A binder for this site must cover exposed leucine, methionine and tryptophan side chains on a helical surface while accommodating the glutamines and arginines among them. Burying nonpolar groups is generally favorable, but polar groups that lose their water need new partners. The target is a DUF4298 domain-containing protein from Neisseriaceae, possibly a single domain of it, and the design is a 91-residue minibinder.

Target sequence: MQDKINQIQDLYRQWQQLQPKLAQAQQDWQQSCAIMQQLNDFYFDGEYREFYEAIENGAKVDLTTQGEYSVMSEDALWNAFHEHQHMAWQRLRSAMAELDPEQ

Starting binder: SDEDAKEAIELGEKLVKIVERKAKKGELTPQVIQNITSVASSLAALVKRRLPDYFPEETKKVLEELKEALEEAGFDETVIKSVEEAIEELN

Predicted starting complex, target first:
Amino acid sequence: MQDKINQIQDLYRQWQQLQPKLAQAQQDWQQSCAIMQQLNDFYFDGEYREFYEAIENGAKVDLTTQGEYSVMSEDALWNAFHEHQHMAWQRLRSAMAELDPEQ
Amino acid sequence: SDEDAKEAIELGEKLVKIVERKAKKGELTPQVIQNITSVASSLAALVKRRLPDYFPEETKKVLEELKEALEEAGFDETVIKSVEEAIEELN
């Protein structure tokens, strides 16, 4: 009996430690959706293509700003969109399973 | 794909029913609200990225019902706006 109570108390403690982190992660997720929309608009509405061509034609810009992988590369934004979409599906499916355990 | 669109519509319909049921029973605990917000924001993000190219009218109907359910239940304006933006993407 005591060992089981101790196990349950430890699980409850772990939950209490995770709960504020999960709350922050949800807010960060919503912020990431707003960020990704702006990146998506830049990439697909024509500016990415215009800037890419200008850089190929000799426009002088710093593409390594803080030592970062360049957003003007051919794959940086594309990979970010697909990774974010994959995360969206993971969150959608897992949260729904929790909300309706008898689905 | 059209299978992804069907899944999104089915999950959206289930979410509407869950929101309505839990709001009526007073079961909107902070953890439930967070999970509902996660599902709704994720669904809106998928729609804004043109996931449901195949069933736009069905998707729009589900999102409109979801928006109404979230407003009635008093959810945060941030998630409601995300759903609104997804609806506008389908117009």
């Amino acid at each position: 009996m005591q060992d089981k109570i101790n196990q349950i108390q430890d699980l409850y403690r772990q939950w209490q430690q995770l709960q504020p982190k999960l709350a922050q992660a949800q807010q960060d997720w919503q912020q990431s959706c707003a960020i990704m929309q702006q990146l998506n608009d830049f990439y697909f509405d024509g500016e990415y293509r215009e800037f890419y061509e200008a850089i190929e034609n000799g426009a002088k810009v710093d593409l390594t700003t803080q030592g970062e992988y360049s957003v003007m590369s051919e794959d940086a934004l594309w990979n970010a969109f697909h990774e974010h979409q994959h995360m969206a599906w993971q969150r959608l499916r897992s949260a729904m399973a929790e909300l309706d355990p008898e689905q | 794909s059209d299978e992804d669109a069907k899944e999104a519509i089915e999950l959206g319909e289930k979410l509407v029913k869950i929101v309505e049921r839990k709001a009526k029973k007073g079961e909107l605990t902070p953890q439930v609200i967070q999970n509902i917000t996660s599902v709704a924001s994720s669904l809106a993000a998928l729609v804004k990225r043109r996931l449901p190219d195949y069933f736009p009218e069905e998707t729009k109907k589900v999102l409109e019902e979801l928006k109404e359910a979230l407003e009635e239940a008093g959810f945060d304006e941030t998630v409601i706006k995300s759903v609104e933006e997804a609806i506008e993407e389908l117009n």

All structures and binding effects here come from computation rather than measurement. At the start, the binder's first helix lies against target Trp89, Leu92, Met96 and Leu99, while its second shares that strip and reaches across to target Gln26 and Trp29. Each variant makes one mutation in the current lead, the best binder so far, and is compared with it.

Would R49F strengthen the binder's grip on the target?

Result: Yes, it strengthens predicted binding. In the loop after the binder's second helix, Arg49 lies against target Met36 and hydrogen bonds to target His84 and the backbone of Cys33. Phenylalanine instead rests against target Phe81 and Gln85, while binder Gln34 loses its contacts with target Leu22 and Gln26. A ring is cheaper to bury than a charge, which may outweigh the lost hydrogen bonds. R49F is carried forward.

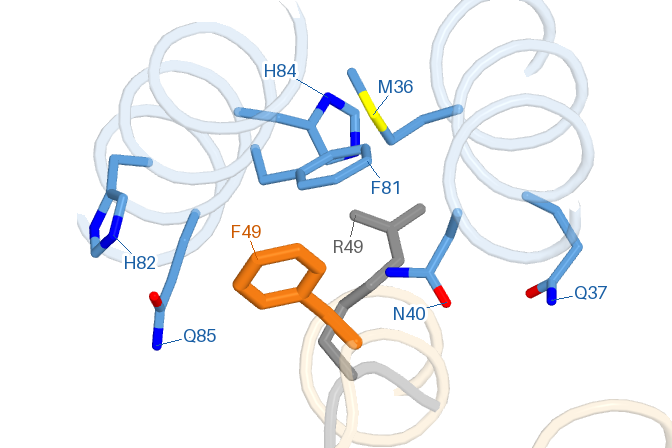
R49F, with the old side chain in gray, the new one in orange, and target residues including Met36, Phe81, His84 and Gln85 in blue. In every panel, a dashed line is a polar contact in that particular model; the description keeps to bonds found in a majority of the models.

Does A45R help or hurt?

Result: It hurts badly in the prediction. Ala45, on the binder's second helix, only grazes target Trp29, Cys33 and His84. The arginine variant cannot be placed reliably, so its contacts are unknown, but a long, charged side chain probably lacks room here.

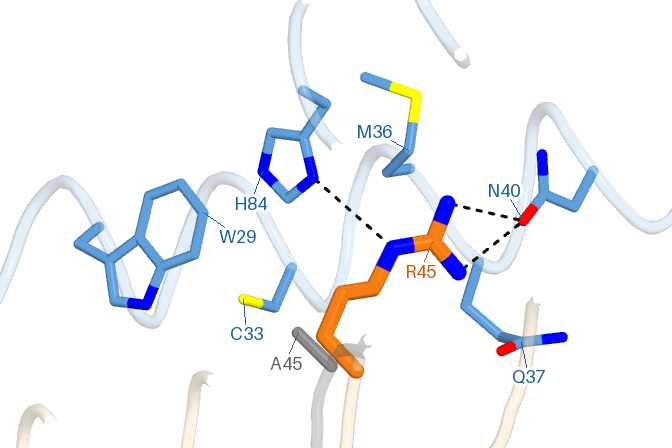
A45R beside target Trp29, Cys33 and His84.

Will the target be bound less tightly after S38V?

Result: No, it is predicted to be bound more tightly. Ser38, on the binder's second helix, hydrogen bonds to target Gln26, whereas valine sits against target Arg91 and Ala95. Its methyl groups plausibly suit the alanine and the hydrocarbon stem of the arginine. Among other shifts, binder Leu43 gains contact with target Leu92, binder Ile18 leaves target Leu99, and binder Ser42 loses its hydrogen bond to target Trp29. S38V joins the current lead.

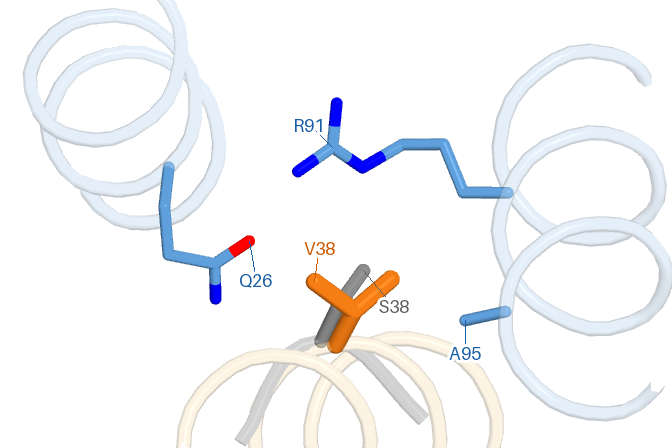
S38V with target Gln26, Arg91 and Ala95.

Would S42I tighten the binder's hold?

Result: No, the modelled hold is far weaker. Binder Ser42 lies mid-interface on the second helix, against target Ala88 and Leu92. With isoleucine, no dependable bound arrangement emerges, perhaps because the branched side chain keeps the helices apart.

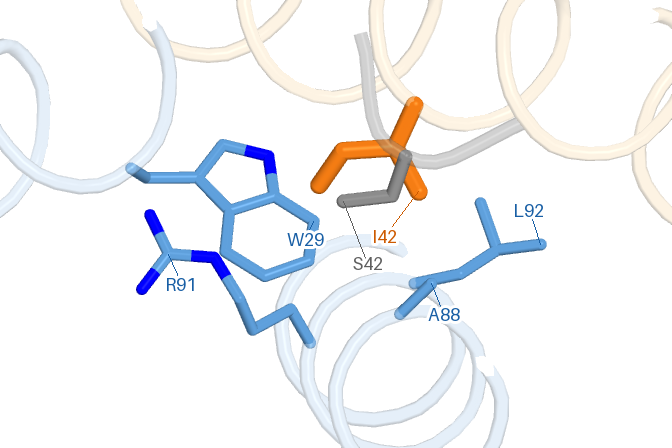
S42I among target Trp29, Ala88, Arg91 and Leu92.

Is V39A a help or a hindrance?

Result: It helps predicted binding. Val39, on the binder's second helix, presses against target Leu92, Ala95 and Met96, which alanine only brushes. Meanwhile, binder Ile18, Ser42 and Arg50 gain contacts with target Leu99, Arg91 and Phe44 respectively, although binder Lys14 loses a salt bridge to target Asp100. A smaller side chain may let its neighbors settle closer. The current lead now carries R49F, S38V and V39A.

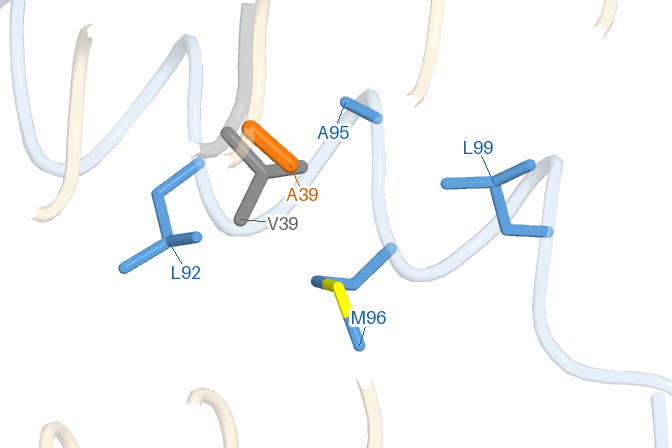
V39A facing target Leu92, Ala95, Met96 and Leu99.

Will A39Q leave the target less tightly bound?

Result: Yes, less tightly, as computed. Glutamine restores the packing against target Leu92, Ala95 and Met96 that alanine scarcely makes. Other contacts appear too, but binder Leu15 loses target Met96 and binder Ser42 loses target Arg91. Extra bulk and an amide in nonpolar surroundings probably cost more than the added contact returns.

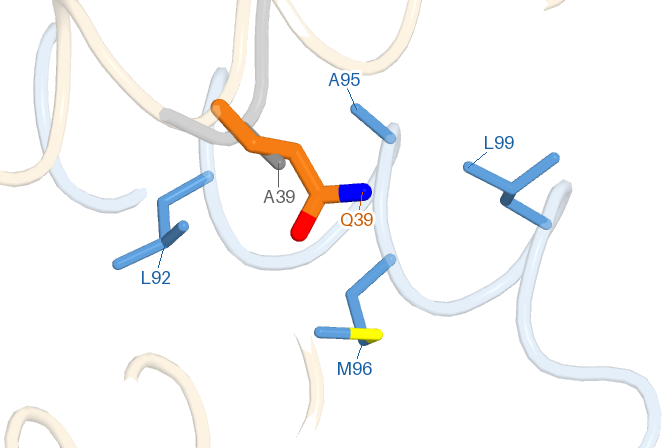
A39Q with target Leu92, Ala95 and Met96.

Would A39K strengthen the grip?

Result: No, it greatly weakens the predicted grip. Where alanine sits lightly by target Leu92, Ala95 and Met96, lysine yields no trustworthy model of the complex. Length and charge are both likely liabilities on this nonpolar patch, and binder Ala39 stays.

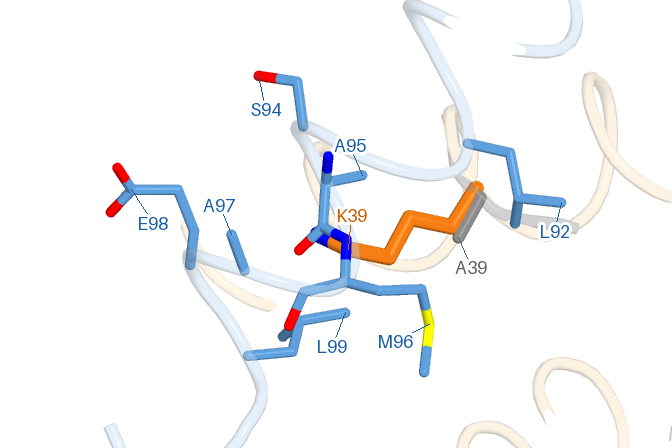
A39K laid onto the earlier design's pose, near target Leu92, Ala95, Met96 and Leu99.

Does D4W help or hurt?

Result: Neither, according to the prediction. Asp4, near the start of the binder's first helix, touches target Trp89, and so does tryptophan. Binder Gln34 gains contact with target Leu22, but the large ring itself finds no new partner, perhaps because it lies at the rim. The mutation is not kept.

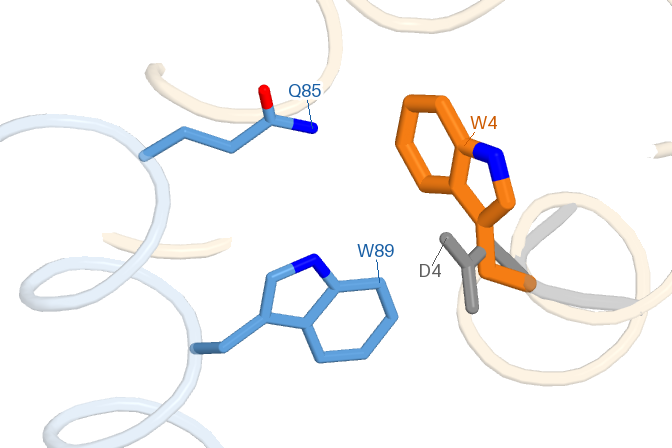
D4W near target Gln85 and Trp89.

Will the target be held less tightly after S42F?

Result: Yes, much less tightly in the model. In the current lead, binder Ser42 fits against target Ala88, Arg91 and Leu92 and hydrogen bonds to that arginine. Phenylalanine keeps these neighbors and adds target Trp29, but loses the hydrogen bond, and binder Val38 parts from target Arg91. The ring probably crowds a narrow space.

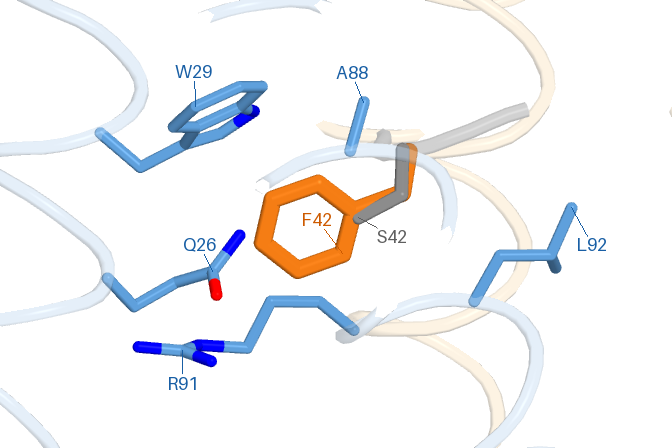
S42F among target Trp29, Ala88, Arg91 and Leu92.

Would V79Q give a firmer grip?

Result: No, the computed grip weakens. Val79, on the binder's fourth helix, hardly reaches target Gln30, and glutamine makes no lasting contact with the target. The contacts do not explain this loss.

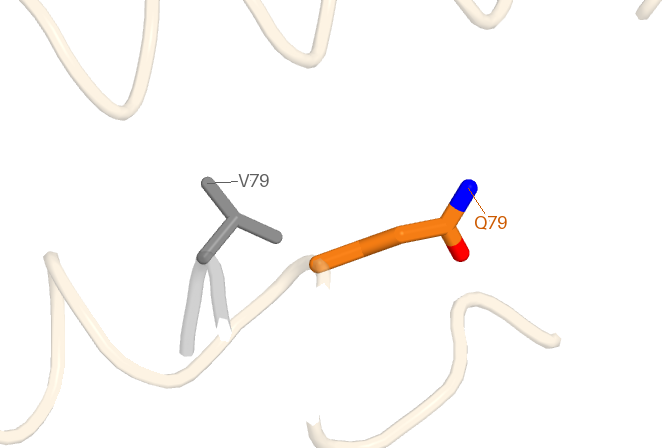
V79Q, with no target residue near enough to be drawn.

Does S41E help or hurt?

Result: It hurts predicted binding. Ser41, on the binder's second helix, hydrogen bonds to target Gln26. Glutamate instead lies against target Gln30 and hydrogen bonds there. The short hydroxyl may be the better fit, since glutamate has a charge to partly dehydrate and a flexible chain to immobilize.

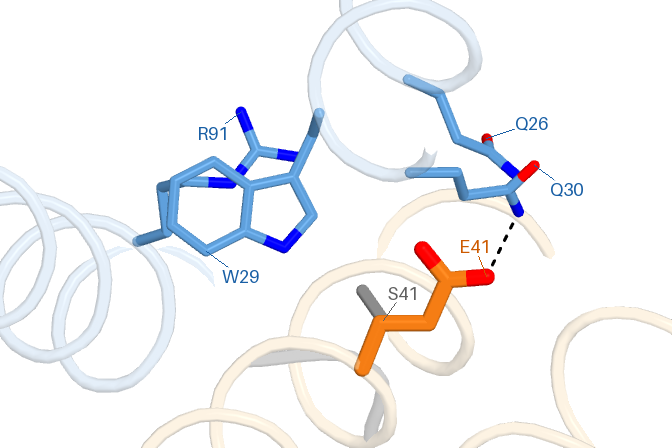
S41E beside target Gln26, Trp29 and Gln30.

Will T78S loosen the hold on the target?

Result: No, the expected hold is about equally tight. Thr78, on the binder's fourth helix, leans on target Gln30, while serine hydrogen bonds to it. Binder Lys14 also regains its salt bridge with target Asp100. These polar links may gain little in competition with water, and the current lead keeps threonine.

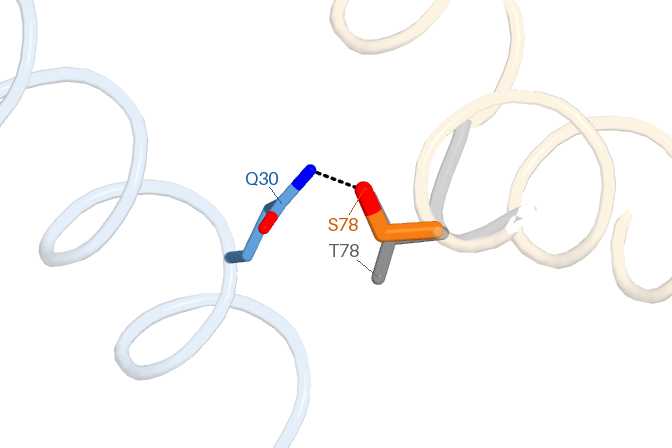
T78S next to target Gln30.

Would L46F strengthen binding?

Result: No, it is predicted to weaken it. Leu46, on the binder's second helix, nestles against target Ala88 and Trp89. Phenylalanine keeps the tryptophan contact and meets target Gln85, which also hydrogen bonds to its backbone. However, both this residue and binder Ser42 lose touch with target Ala88, suggesting that leucine's shape allows a closer fit.

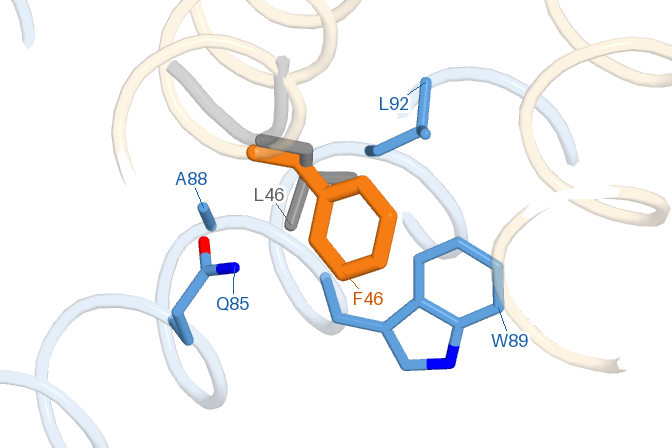
L46F with target Gln85, Ala88 and Trp89.

Is V38D helpful or harmful?

Result: It harms computed binding. Valine covers target Arg91 and Ala95. Aspartate forms a salt bridge with that arginine and touches target Gln26, but gives up the alanine. Binder Ser41 also switches its hydrogen bond from target Gln26 to Trp29. Since serine likewise ranks below valine, nonpolar packing seems worth more here than polar pairing.

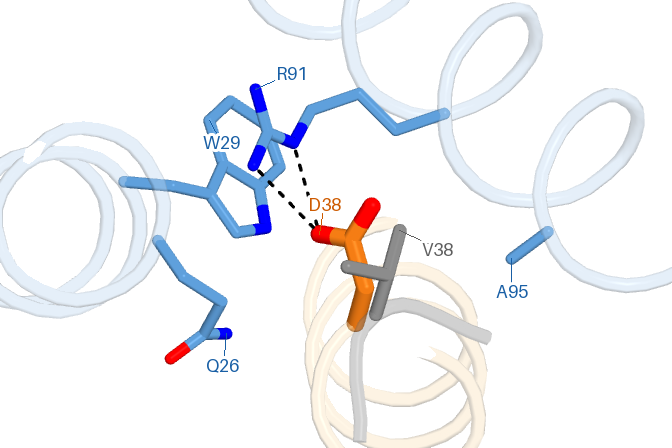
V38D near target Gln26, Arg91 and Ala95.

Will the target be bound less tightly after S42V?

Result: Yes, far less tightly by prediction. Valine retains serine's neighbors and adds target Trp29, but has no hydroxyl to bond with target Arg91. Binder Thr37, Val38 and Leu43 lose their respective contacts with target Gln26, Arg91 and Leu92. Even a modest enlargement appears to unseat this stretch of helix.

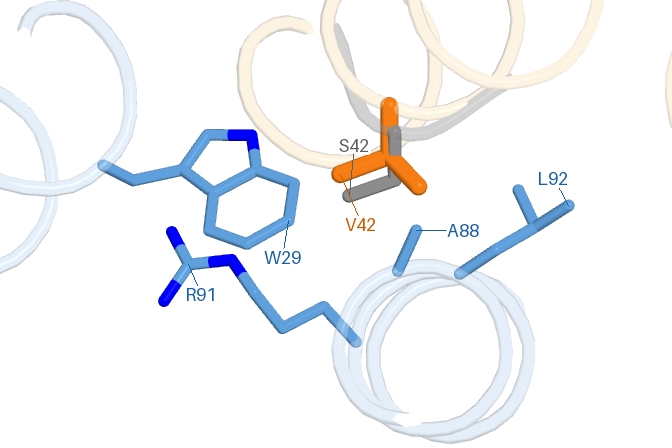
S42V with target Trp29, Ala88, Arg91 and Leu92.

Would S42I strengthen the grip now that the binder carries Ala39?

Result: No, the predicted grip is again much weaker. This time the complex can be modelled, with isoleucine against target Trp29, Ala88, Arg91 and Leu92. Serine's hydrogen bond is gone, binder Thr37 and Ser41 release target Gln26, and binder Val38 leaves target Arg91. Crowding and the missing hydroxyl could both contribute, and these variants do not separate them.

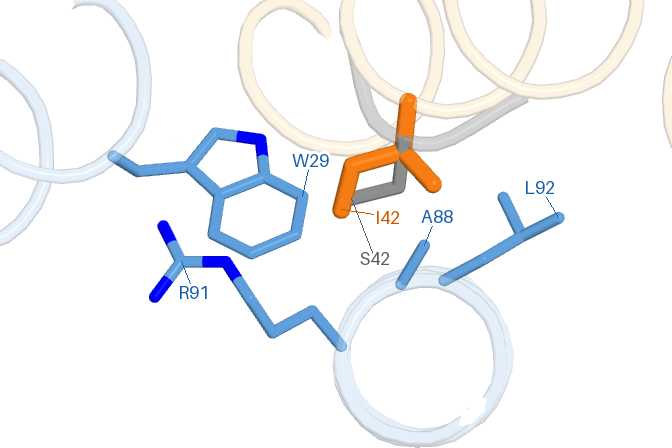
S42I facing target Trp29, Ala88, Arg91 and Leu92.

Does K48H help or hurt?

Result: It hurts modelled binding. Lys48, at the end of the binder's second helix, lies along target Gln37 and hydrogen bonds to it. Histidine keeps the contact without the bond, and binder Phe49 loses touch with the same glutamine. New hydrogen bonds elsewhere, including those from binder Ser41 and Ser42 to target Trp29, apparently do not make up for lysine's reach.

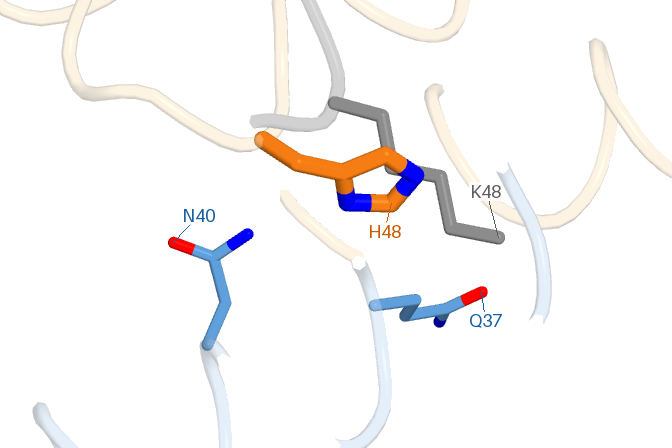
K48H beside target Gln37 and Asn40.

Will R50D leave the target less firmly held?

Result: No, it is expected to be held about as firmly. Binder Arg50, in the loop after the second helix, rests on target Phe44, Trp78 and Phe81. Aspartate trades these for target Gln85, while binder Ala39 gains packing with target Met96. Arginine's aromatic contacts seem replaceable, but the current lead is unchanged.

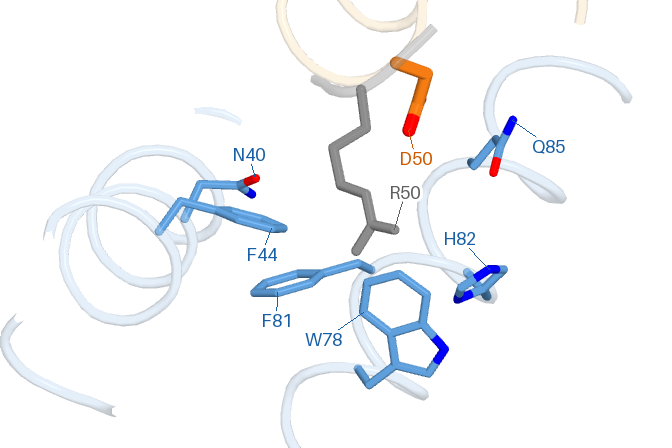
R50D with target Phe44, Trp78, Phe81 and Gln85.

Would R50F improve the binder's grip?

Result: No, predicted binding stays roughly where it is. Of arginine's aromatic partners, phenylalanine keeps only target Phe81, adding target His84 and Gln85. Binder Phe49 loses that histidine, so the adjacent rings may simply be redistributing contacts. Binder Arg50 remains.

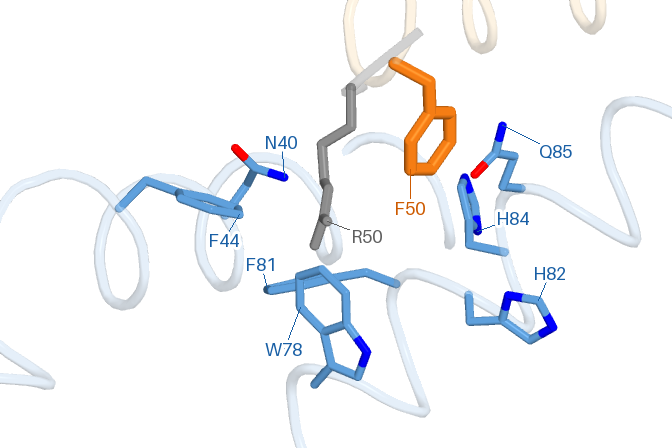
R50F near target Phe44, Phe81, His84 and Gln85.

The best design overall combines S38V, V39A and R49F. It is predicted to bind far better than the starting binder, and its interface is modelled with confidence.

Final binder: SDEDAKEAIELGEKLVKIVERKAKKGELTPQVIQNITVAASSLAALVKFRLPDYFPEETKKVLEELKEALEEAGFDETVIKSVEEAIEELN

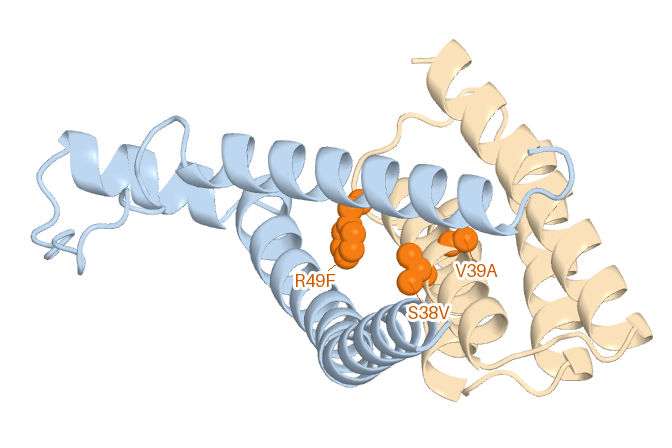
The whole final complex, with the target in pale blue, the binder in pale orange and the side chains that differ from the start as orange spheres.

The predictions favor a binder that covers the target's nonpolar strip. Binder Leu11, Leu15, Ile18, Ile36 and Leu43 spread over target Leu92, Met96 and Leu99, and binder Glu7 pairs with target Arg93, although no variant tests these positions. Along the binder's second helix, the preference is for nonpolar valine at 38, small alanines at 39 and 45, short hydrogen-bonding serines at 41 and 42, leucine at 46 and a long hydrogen-bond donor, lysine, at 48. An aromatic ring is favored at binder position 49, which in the final model meets target Cys33, Met36, Gln37 and His84. Binder positions 4, 50 and 78 tolerate the mutations tried, while 79 prefers valine to glutamine for unclear reasons.

Above all, the predictions disfavor larger nonpolar side chains at binder position 42 and long, charged ones at 39 and 45. They also count against acids at 38 and 41, glutamine at 39, and rings at 46 and 48. At the center of this interface, they favor side chains small enough to let the helices lie close together.